Q: An arginine on a loop of the target has binder side chains gathered all around it. The target is an AMMECR1 domain-containing protein from Aeromonadaceae: MQLLPSIELNERRLMLSLARQAIQSHWTPDASAPVTLMNGDLRLGCFVTLHKNGDLRGCIGTLEQDMPLQQAIPYFARAAAFQDPRFPPLSARELPDCILSISLLSEREPLPAATREELLAALIPFTDGLWLSDGYHRSTFLPAVWRQLPDKNDFLHHLLLKGGWSSSGWPSQMKAWRYHSLEFSEPDGELAPEE

The starting design is an 89-residue minibinder: MEKNERVFELKNQKEFLDKMRQLLFEPDLDDEAVANMVKELFGLEGDGSYTLAVRFPDEGVANVKIIQEKDGEVKERSKKLPLFPREFR

The two are predicted to dock like this:
């Protein structure tokens, strides 16, 4: 199992500042001093999330570990603000009402998936993010989804529907992976509470 | 509770399926797949006009309300669905 590194509070604050600066620079490119991460060479999957007045306003990222965080965080911050198809592009007026969060993701590790039952037995609620692929369709739920779907059967059922798999049958080529996340938010870089 | 609700008026099934895919499903699904998922989730199908109201109260859920008007019949469905993260490459 690939462990997530500890990220110190000061580094979490730098990552959040980097994300916010990236969004701000869309309108004011003369920006304050550049934010340089202490661990910007780390390559982790990451998602940047915006909430506005308590509601989701954008959330974009990747599970892939092919970009250093120094580049990935501003990239996905801008994508979440301006390129999430669920929302119009963020206006400058909205940004002060937004709270930013970052989720850092472990490398995916295989789960047994020859049968639905085998996967269900291996899956750990409130811990595992789940990534599914049969070579044609793919889909994932981040660990945070357990808050809404605490039952394993419901969690898997809805992930299958999201990915375009019918409620019956099990693809012979189905593959599954688990991963974990470390999430922290503005204003102070506080870690998300565990379930 | 309905604050921050986004409402879409959609003239036909194609526009409705496009919006549902945009908001709730994986972007690579074709219209048939999206239509099948809508039928499984809401029991709605076919051409007609649609009103879709959506709110995202947190990163884990979408509150979805659909009003379908088809052949003089009006159907209304509401459901709370898990939110889908958007992978960007």
């Amino acid at each position: 199992m690939q462990l997530l590194p500890s990220i110190e509070l000061n580094e979490r604050r730098l990552m959040l500042s980097l994300a916010r600066q990236a969004i701000q620079s869309h309108w004011t490119p003369d920006a304050s001093a550049p934010v340089t991460l202490m661990n910007g060479d780390l390559r982790l999957g990451c998602f940047v999330t915006l909430h506005k007045n308590g509601d989701l306003r954008g959330c974009i990222g990747t599970l892939e570990q092919d970009m250093p965080l120094q580049q990935a965080i501003p990239y996905f911050a801008r994508a979440a603000a301006f390129q999430d198809p669920r929302f119009p592009p963020l206006s400058a007026r909205e940004l002060p009402d937004c709270i930013l969060s970052i989720s850092l993701l472990s490398e995916r590790e295989p789960l047994p998936a020859a049968t639905r039952e085998e996967l269900l037995a291996a899956l750990i609620p409130f811990t595992d993010g789940l990534w599914l692929s049969d070579g044609y369709h793919r889909s994932t739920f981040l660990p945070a989804v357990w808050r809404q779907l605490p039952d394993k059967n419901d969690f898997l059922h809805h992930l299958l529907l999201k990915g375009g798999w019918s409620s019956s049958g099990w693809p012979s080529q189905m593959k599954a992976w688990r991963y974990h996340s470390l999430e922290f938010s503005e204003p102070d870089g506080e870690l998300a509470p565990e379930e | 509770m309905e604050k921050n609700e986004r409402v879409f008026e959609l003239k036909n099934q194609k526009e409705f399926l496009d919006k549902m895919r945009q908001l709730l499903f994986e972007p690579d699904l074709d219209d048939e797949a999206v239509a099948n998922m809508v039928k499984e989730l809401f029991g709605l199908e076919g051409d007609g006009s649609y009103t879709l109201a959506v709110r995202f109260p947190d990163e884990g859920v979408a509150n979805v309300k659909i009003i379908q008007e088809k052949d003089g019949e009006v159907k209304e469905r509401s459901k709370k669905l898990p939110l889908f993260p958007r992978e960007f490459r």

How do the two meet?

A: That arginine is target R86, and binder L23 and F56 rest against it. The binder's second helix lies on target L161, while its tail pairs backbones with target G61 and reaches Y75 and F76. Both chains have a P85 and an R86, so the chain matters. All structures and binding effects here are computed predictions, not measurements.

Q: Would the F25K+F88M variant hurt the binder's grip on the target?

A: Yes, it is predicted to weaken binding. Binder F25 only grazes the target, whereas K25 forms a salt bridge with target D84 and a hydrogen bond to the C59 backbone, but sits by the positive R86. Binder M88 keeps the phenylalanine's contacts and adds target A79 and Q83. Binder Q22 and L23 stop resting on target P85 and R86, so the lysine may disturb that patch. The starting design remains the incumbent.

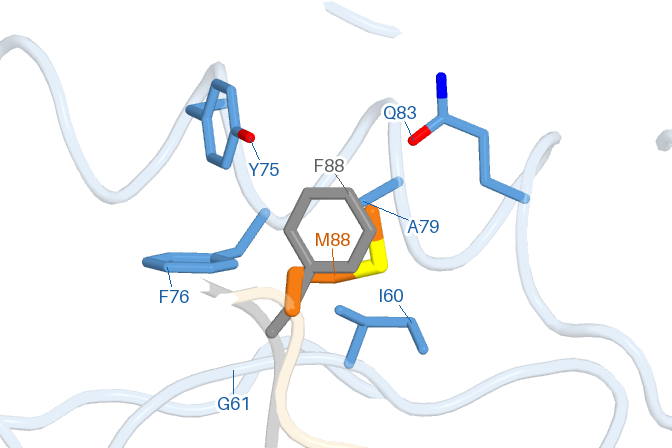
F88M, with the old side chain in gray, the new in orange, and target residues including I60, Y75 and F76 in blue. Throughout, dashed lines are the polar contacts of just the one model drawn; the text counts only contacts that most of the models share.

Q: Does F84H+R89K strengthen the binder's hold?

A: No, predicted binding stays roughly where it was. In the tail, F84 lies against target F141 and K162 and hydrogen-bonds through its backbone to target R86, while H84 merely brushes them. Binder K89 escapes the arginine's like-charge encounter with target R138. Loss and relief may cancel, and neither mutation is kept.

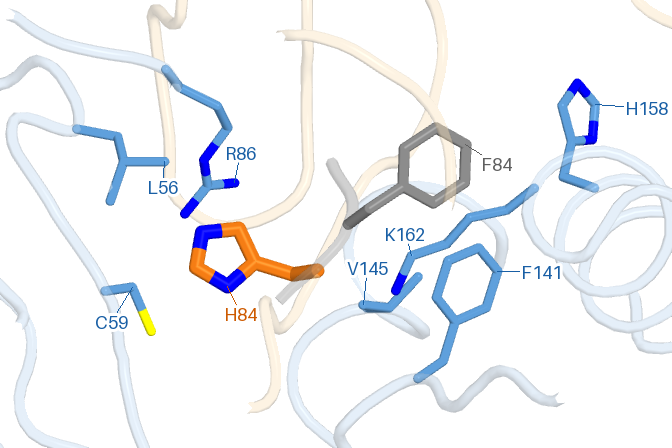
F84H among target residues including R86, F141 and K162.

Q: Is binding lost with Q22E+M37N?

A: No, it is predicted to be preserved. On the binder's first helix, E22 gives up the glutamine's hydrogen bond to the backbone of target P85. On the second, N37 stays against target L161 and adds a hydrogen bond to its backbone, perhaps in compensation. The incumbent stands.

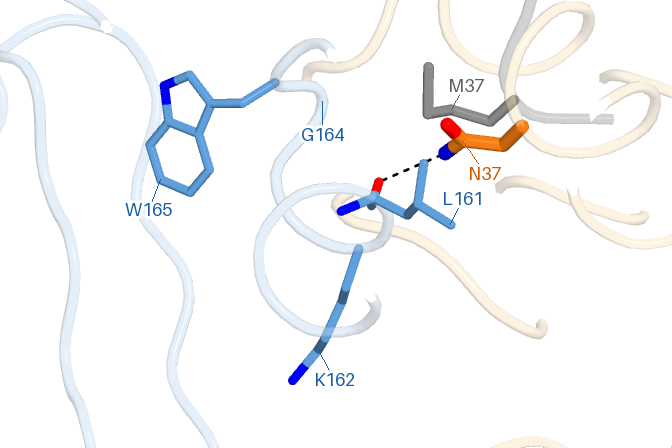
M37N beside target L161, K162, G164 and W165.

Q: Would L23M+F84G loosen the grip?

A: No, it is expected to improve it. Binder M23 leans on target R86 as the leucine does, while G84 surrenders the ring's contacts with target F141 and K162. Binder L29, M37 and E40 gain contacts with target G163, G164 and L161, respectively. A flexible glycine may let the binder settle differently, though the two mutations' effects cannot be separated. Both enter the new incumbent.

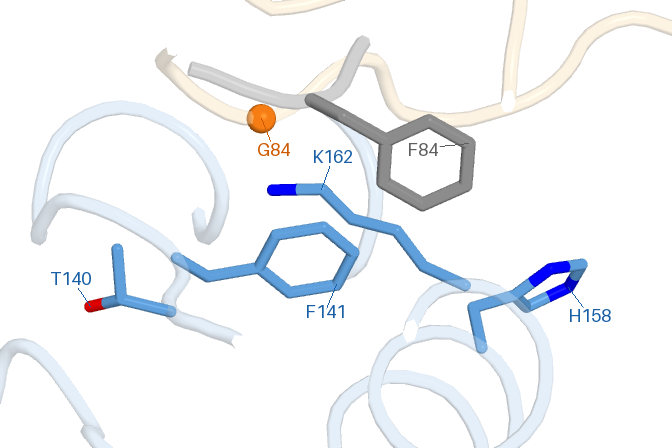
F84G with target T140, F141, H158 and K162.

Q: Does F56I+P85R tighten the hold on the target?

A: No, modelled binding gets weaker. Binder loop residue F56 touches target L56, R86 and F87, but isoleucine retains only L56. Binder P85 nestles against target F47, T140 and L142, and arginine leaves that largely nonpolar patch. Binder R86 also loses its backbone bond to target G61. Either mutation could be responsible, and both are dropped.

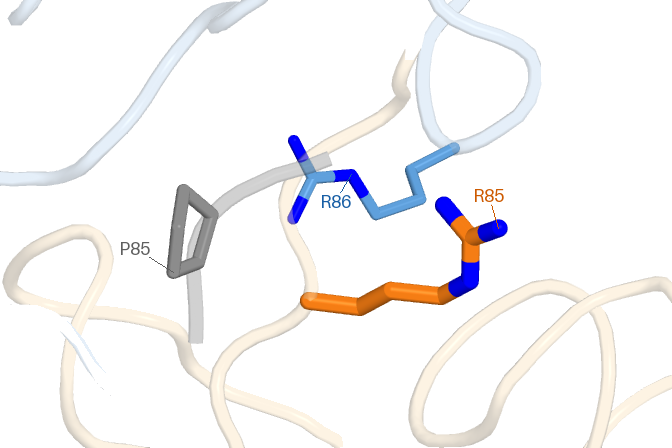
P85R near target R86, with the old binder laid onto the new pose.

Q: Is binding lost with P82L+F88W?

A: No, it holds in the prediction. On the binder's fourth strand, L82 keeps the proline's contacts with target L149 and H158 and trades F141 for Q148. Binder W88 covers the same residues as phenylalanine and adds a hydrogen bond to target Y75, while bonds to target S139 and S167 disappear elsewhere. The incumbent is unchanged.

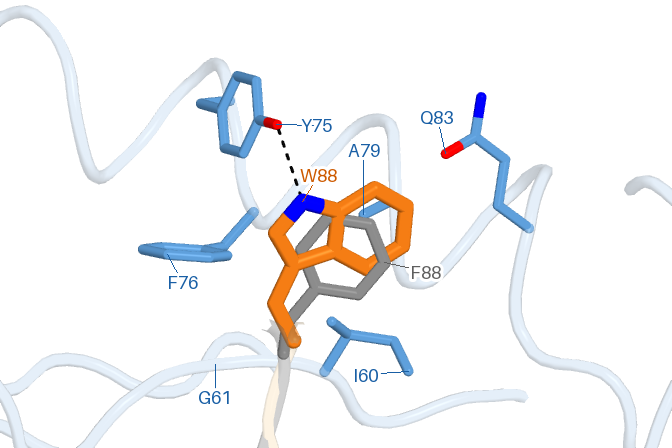
F88W with target residues including I60, Y75 and F76.

Q: Would M23D+L29Q hurt the grip?

A: No, computed binding holds steady. Binder D23 loses most of the methionine's contact with target R86. Binder loop residue L29 lies against target H137, G163 and G164, and glutamine replaces that with a hydrogen bond to the G163 backbone. These nonpolar contacts appear negotiable, but the incumbent keeps M23 and L29.

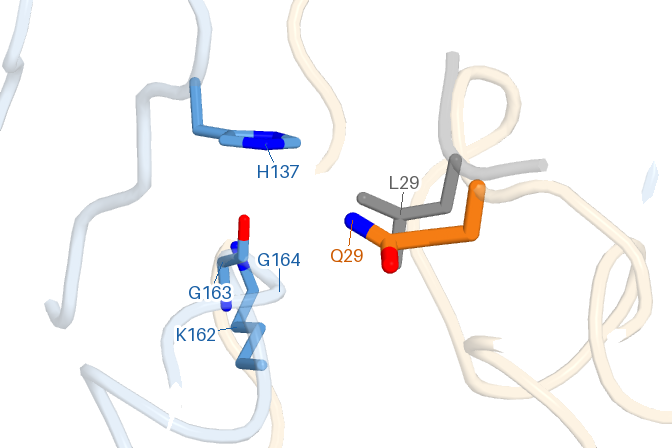
L29Q beside target H137, K162, G163 and G164.

Q: Does P85T+F88Y strengthen binding?

A: No, it is predicted to stay about level. Binder T85 keeps the proline's contacts with target F47 and L142 and exchanges T140 for C59, suggesting that another compact side chain fits here. Binder Y88 gains a hydrogen bond to target Y75 but lets go of A79 and Q83. Neither mutation carries forward.

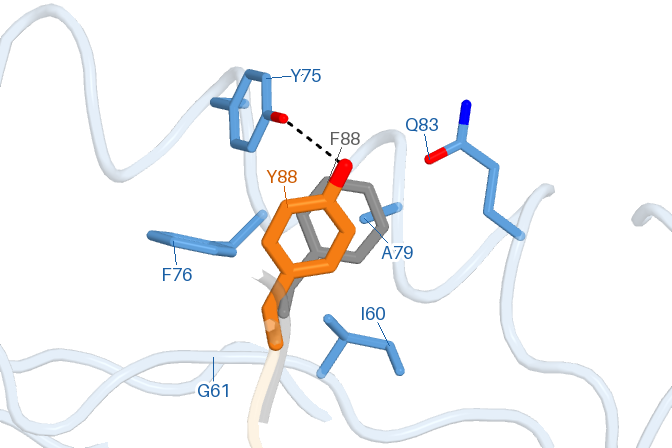
F88Y with target residues including Y75, A79 and Q83.

Q: Is binding lost with G60F+F88E?

A: No, a large gain is predicted. Binder loop residue G60 hardly reaches the target, whereas F60 lays its ring on target L142, A144 and V145. Binder E88 keeps the backbone bond to target G61 and hydrogen-bonds to Y75, shedding contact with I60, A79 and Q83. Binder E59 also gains a hydrogen bond to target H51. Covering a hydrophobic patch is a plausible cause, though no variant isolates it. This becomes the incumbent.

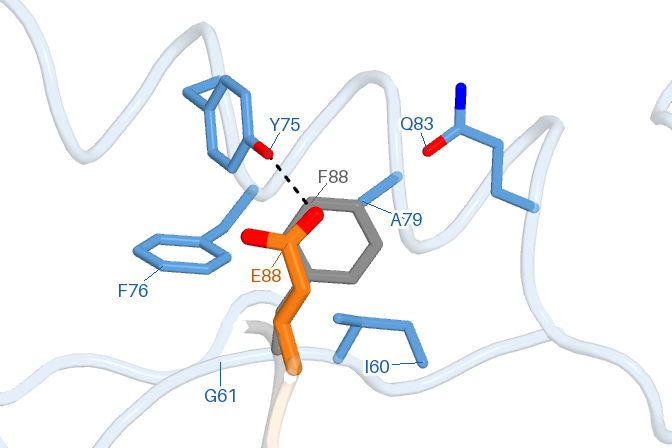
F88E with target residues including G61, Y75 and F76.

Q: Would D28I+F60M hurt the binder's hold?

A: Yes, it is predicted to weaken binding greatly. In a binder loop, I28 settles on target Y136, which the aspartate only skims. Binder M60 touches the same three target residues as the phenylalanine, so the contacts alone do not explain the drop. A flexible chain may cover that patch less well than a flat ring, or the binder's loop may need D28 for its shape. The incumbent stays.

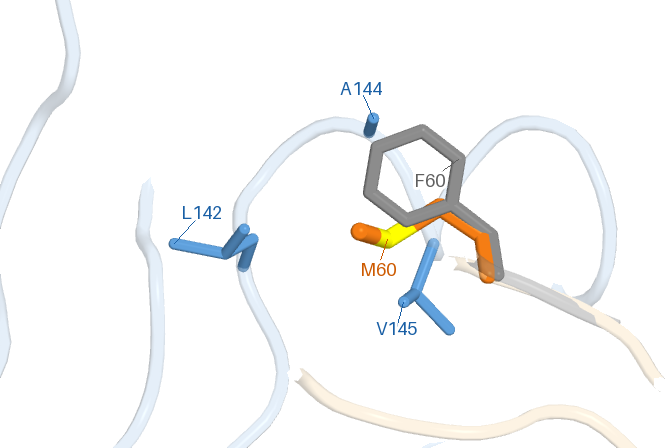
F60M against target L142, A144 and V145.

Q: Does F16L+M23L strengthen the grip?

A: No, modelled binding gets much weaker. Both positions are on the binder's first helix. Position 16 has no consistent target contact before or after, and L23 meets target R86 as methionine does, so the interface offers little explanation. Since an earlier variant tolerates aspartate at 23, one possibility is that F16 supports the binder's own fold. Both mutations are discarded.

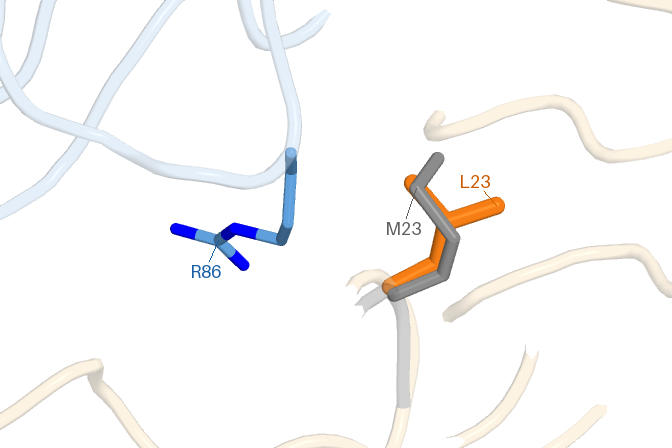
M23L next to target R86.

Q: Is binding lost with N4D+E88P?

A: No, it is expected to be preserved. Near the binder's N terminus, D4 replaces a hydrogen bond to target D55 with a like-charge pairing. Binder P88, having no backbone NH, loses the bond to target G61, and the one to Y75 goes too, though it touches I60 and F76. A new hydrogen bond from binder E87 to target T62 may help compensate. The incumbent is retained.

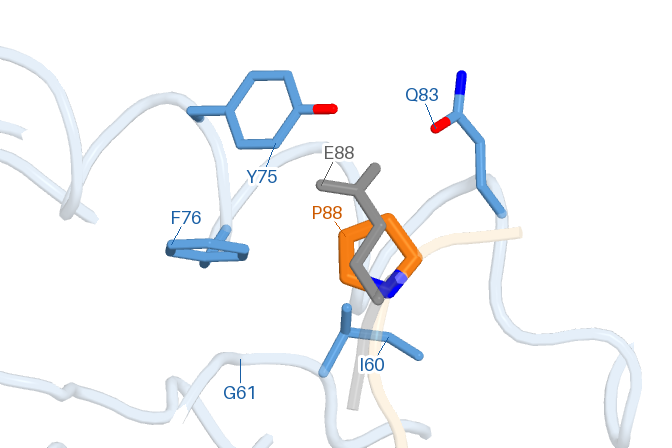
E88P with target residues including I60, G61 and F76.

Q: Would Q22L+R86K weaken the grip?

A: No, predicted binding holds steady. Binder L22 stays on target P85 without the glutamine's hydrogen bond. Binder K86 preserves the arginine's contacts with target I60 and R86 and its backbone bond to G61, which either side chain can accommodate. Neither mutation is adopted.

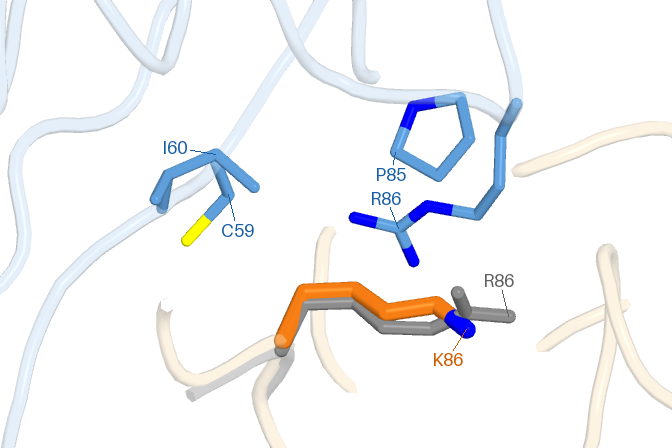
Binder R86K with target C59, I60, P85 and R86.

Q: Does E59D+E88I improve the hold on the target?

A: No, computed binding gets weaker. The shorter D59 in the binder's loop loses the hydrogen bond to target H51 and trades contact with C59 for T49. Binder I88 keeps the backbone bond to target G61 but leaves Y75 and F76 for I60. The proline variant also lacks the Y75 bond without a net cost, so suspicion leans toward position 59. The incumbent keeps both glutamates.

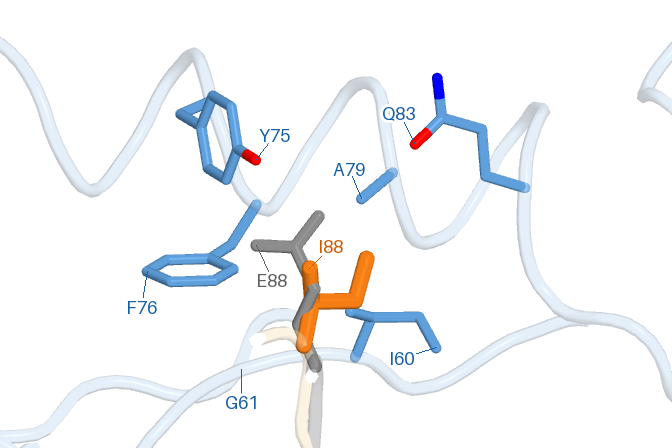
E88I with target residues including I60, G61 and Y75.

Q: Is binding lost with N4S+L83I?

A: No, it is preserved in the prediction. Binder S4, small and polar like asparagine, still hydrogen-bonds to target D55. In the tail, leucine and isoleucine at 83 both make only glancing contact around target F141 and V145. The incumbent stays as it is.

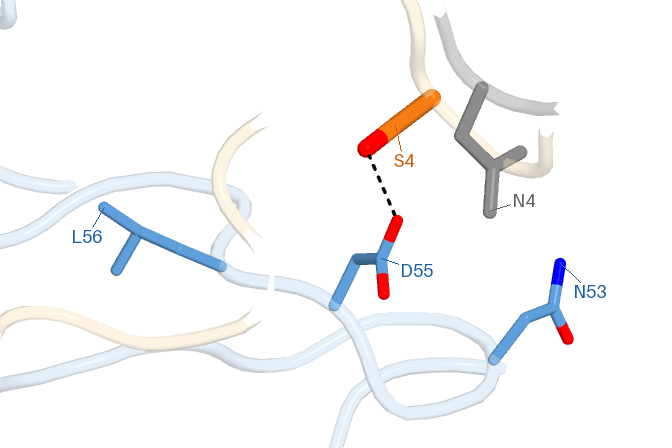
N4S beside target N53, D55 and L56.

Q: Would E40Q+D58S hurt the binder's grip?

A: No, it is predicted to improve it. On the binder's second helix, Q40 rests on target L161 just as glutamate does. Binder loop residue S58, like the aspartate, only skims target H51 and L56. The contacts do not explain the gain, although removing two negative charges may lower the cost of shedding water at the interface. Both mutations are kept.

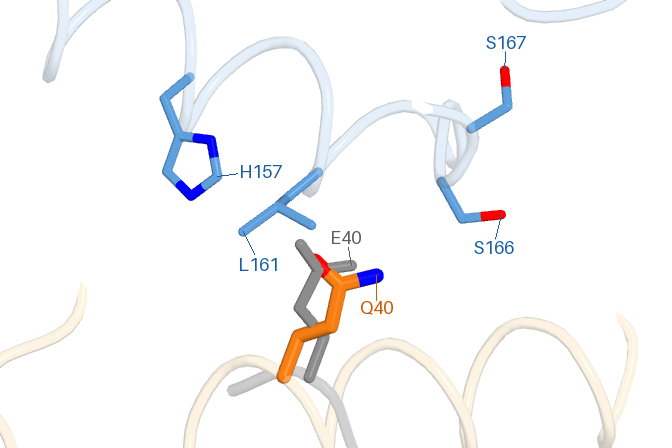
E40Q with target H157, L161, S166 and S167.

Q: Which design comes out best overall?

A: The one carrying L23M+E40Q+D58S+G60F+F84G+F88E, which has a confidently modelled interface and is predicted to bind far better than the start: MEKNERVFELKNQKEFLDKMRQMLFEPDLDDEAVANMVKQLFGLEGDGSYTLAVRFPSEFVANVKIIQEKDGEVKERSKKLPLGPREER

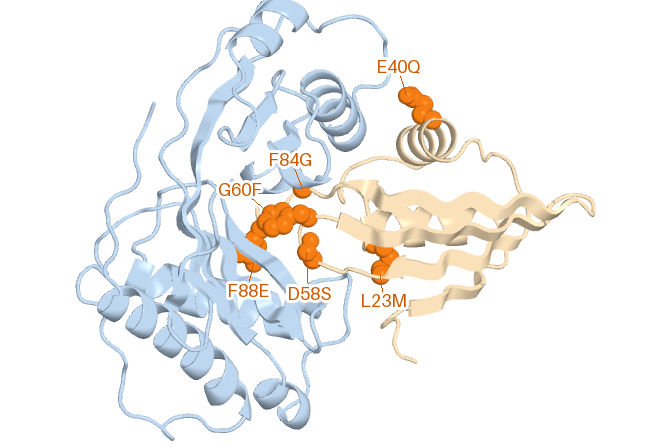
The whole final complex, with the target in pale blue, the binder in pale orange and the side chains that differ from the start as orange spheres.

Q: What does this target want from a binder?

A: The predictions favor an aromatic ring at binder 60 over target L142, A144 and V145, another at binder 56 against target L56, R86 and F87, and a glutamate at binder 59 long enough to reach target H51. In the tail, they favor a compact proline or threonine at 85 on target F47 and L142, with backbone pairing to target G61. Binder 88 accepts varied side chains, with glutamate bonding to target Y75 in the best design. That design also has M23 on target R86, glycine at 84 and neutral polar residues at 40 and 58.

The predictions disfavor variants with lysine at binder 25, arginine at 85, aspartate at 59, or nonaromatic replacements for F16, F56 or F60. Because the mutations come in pairs, each of these single-position preferences remains an inference.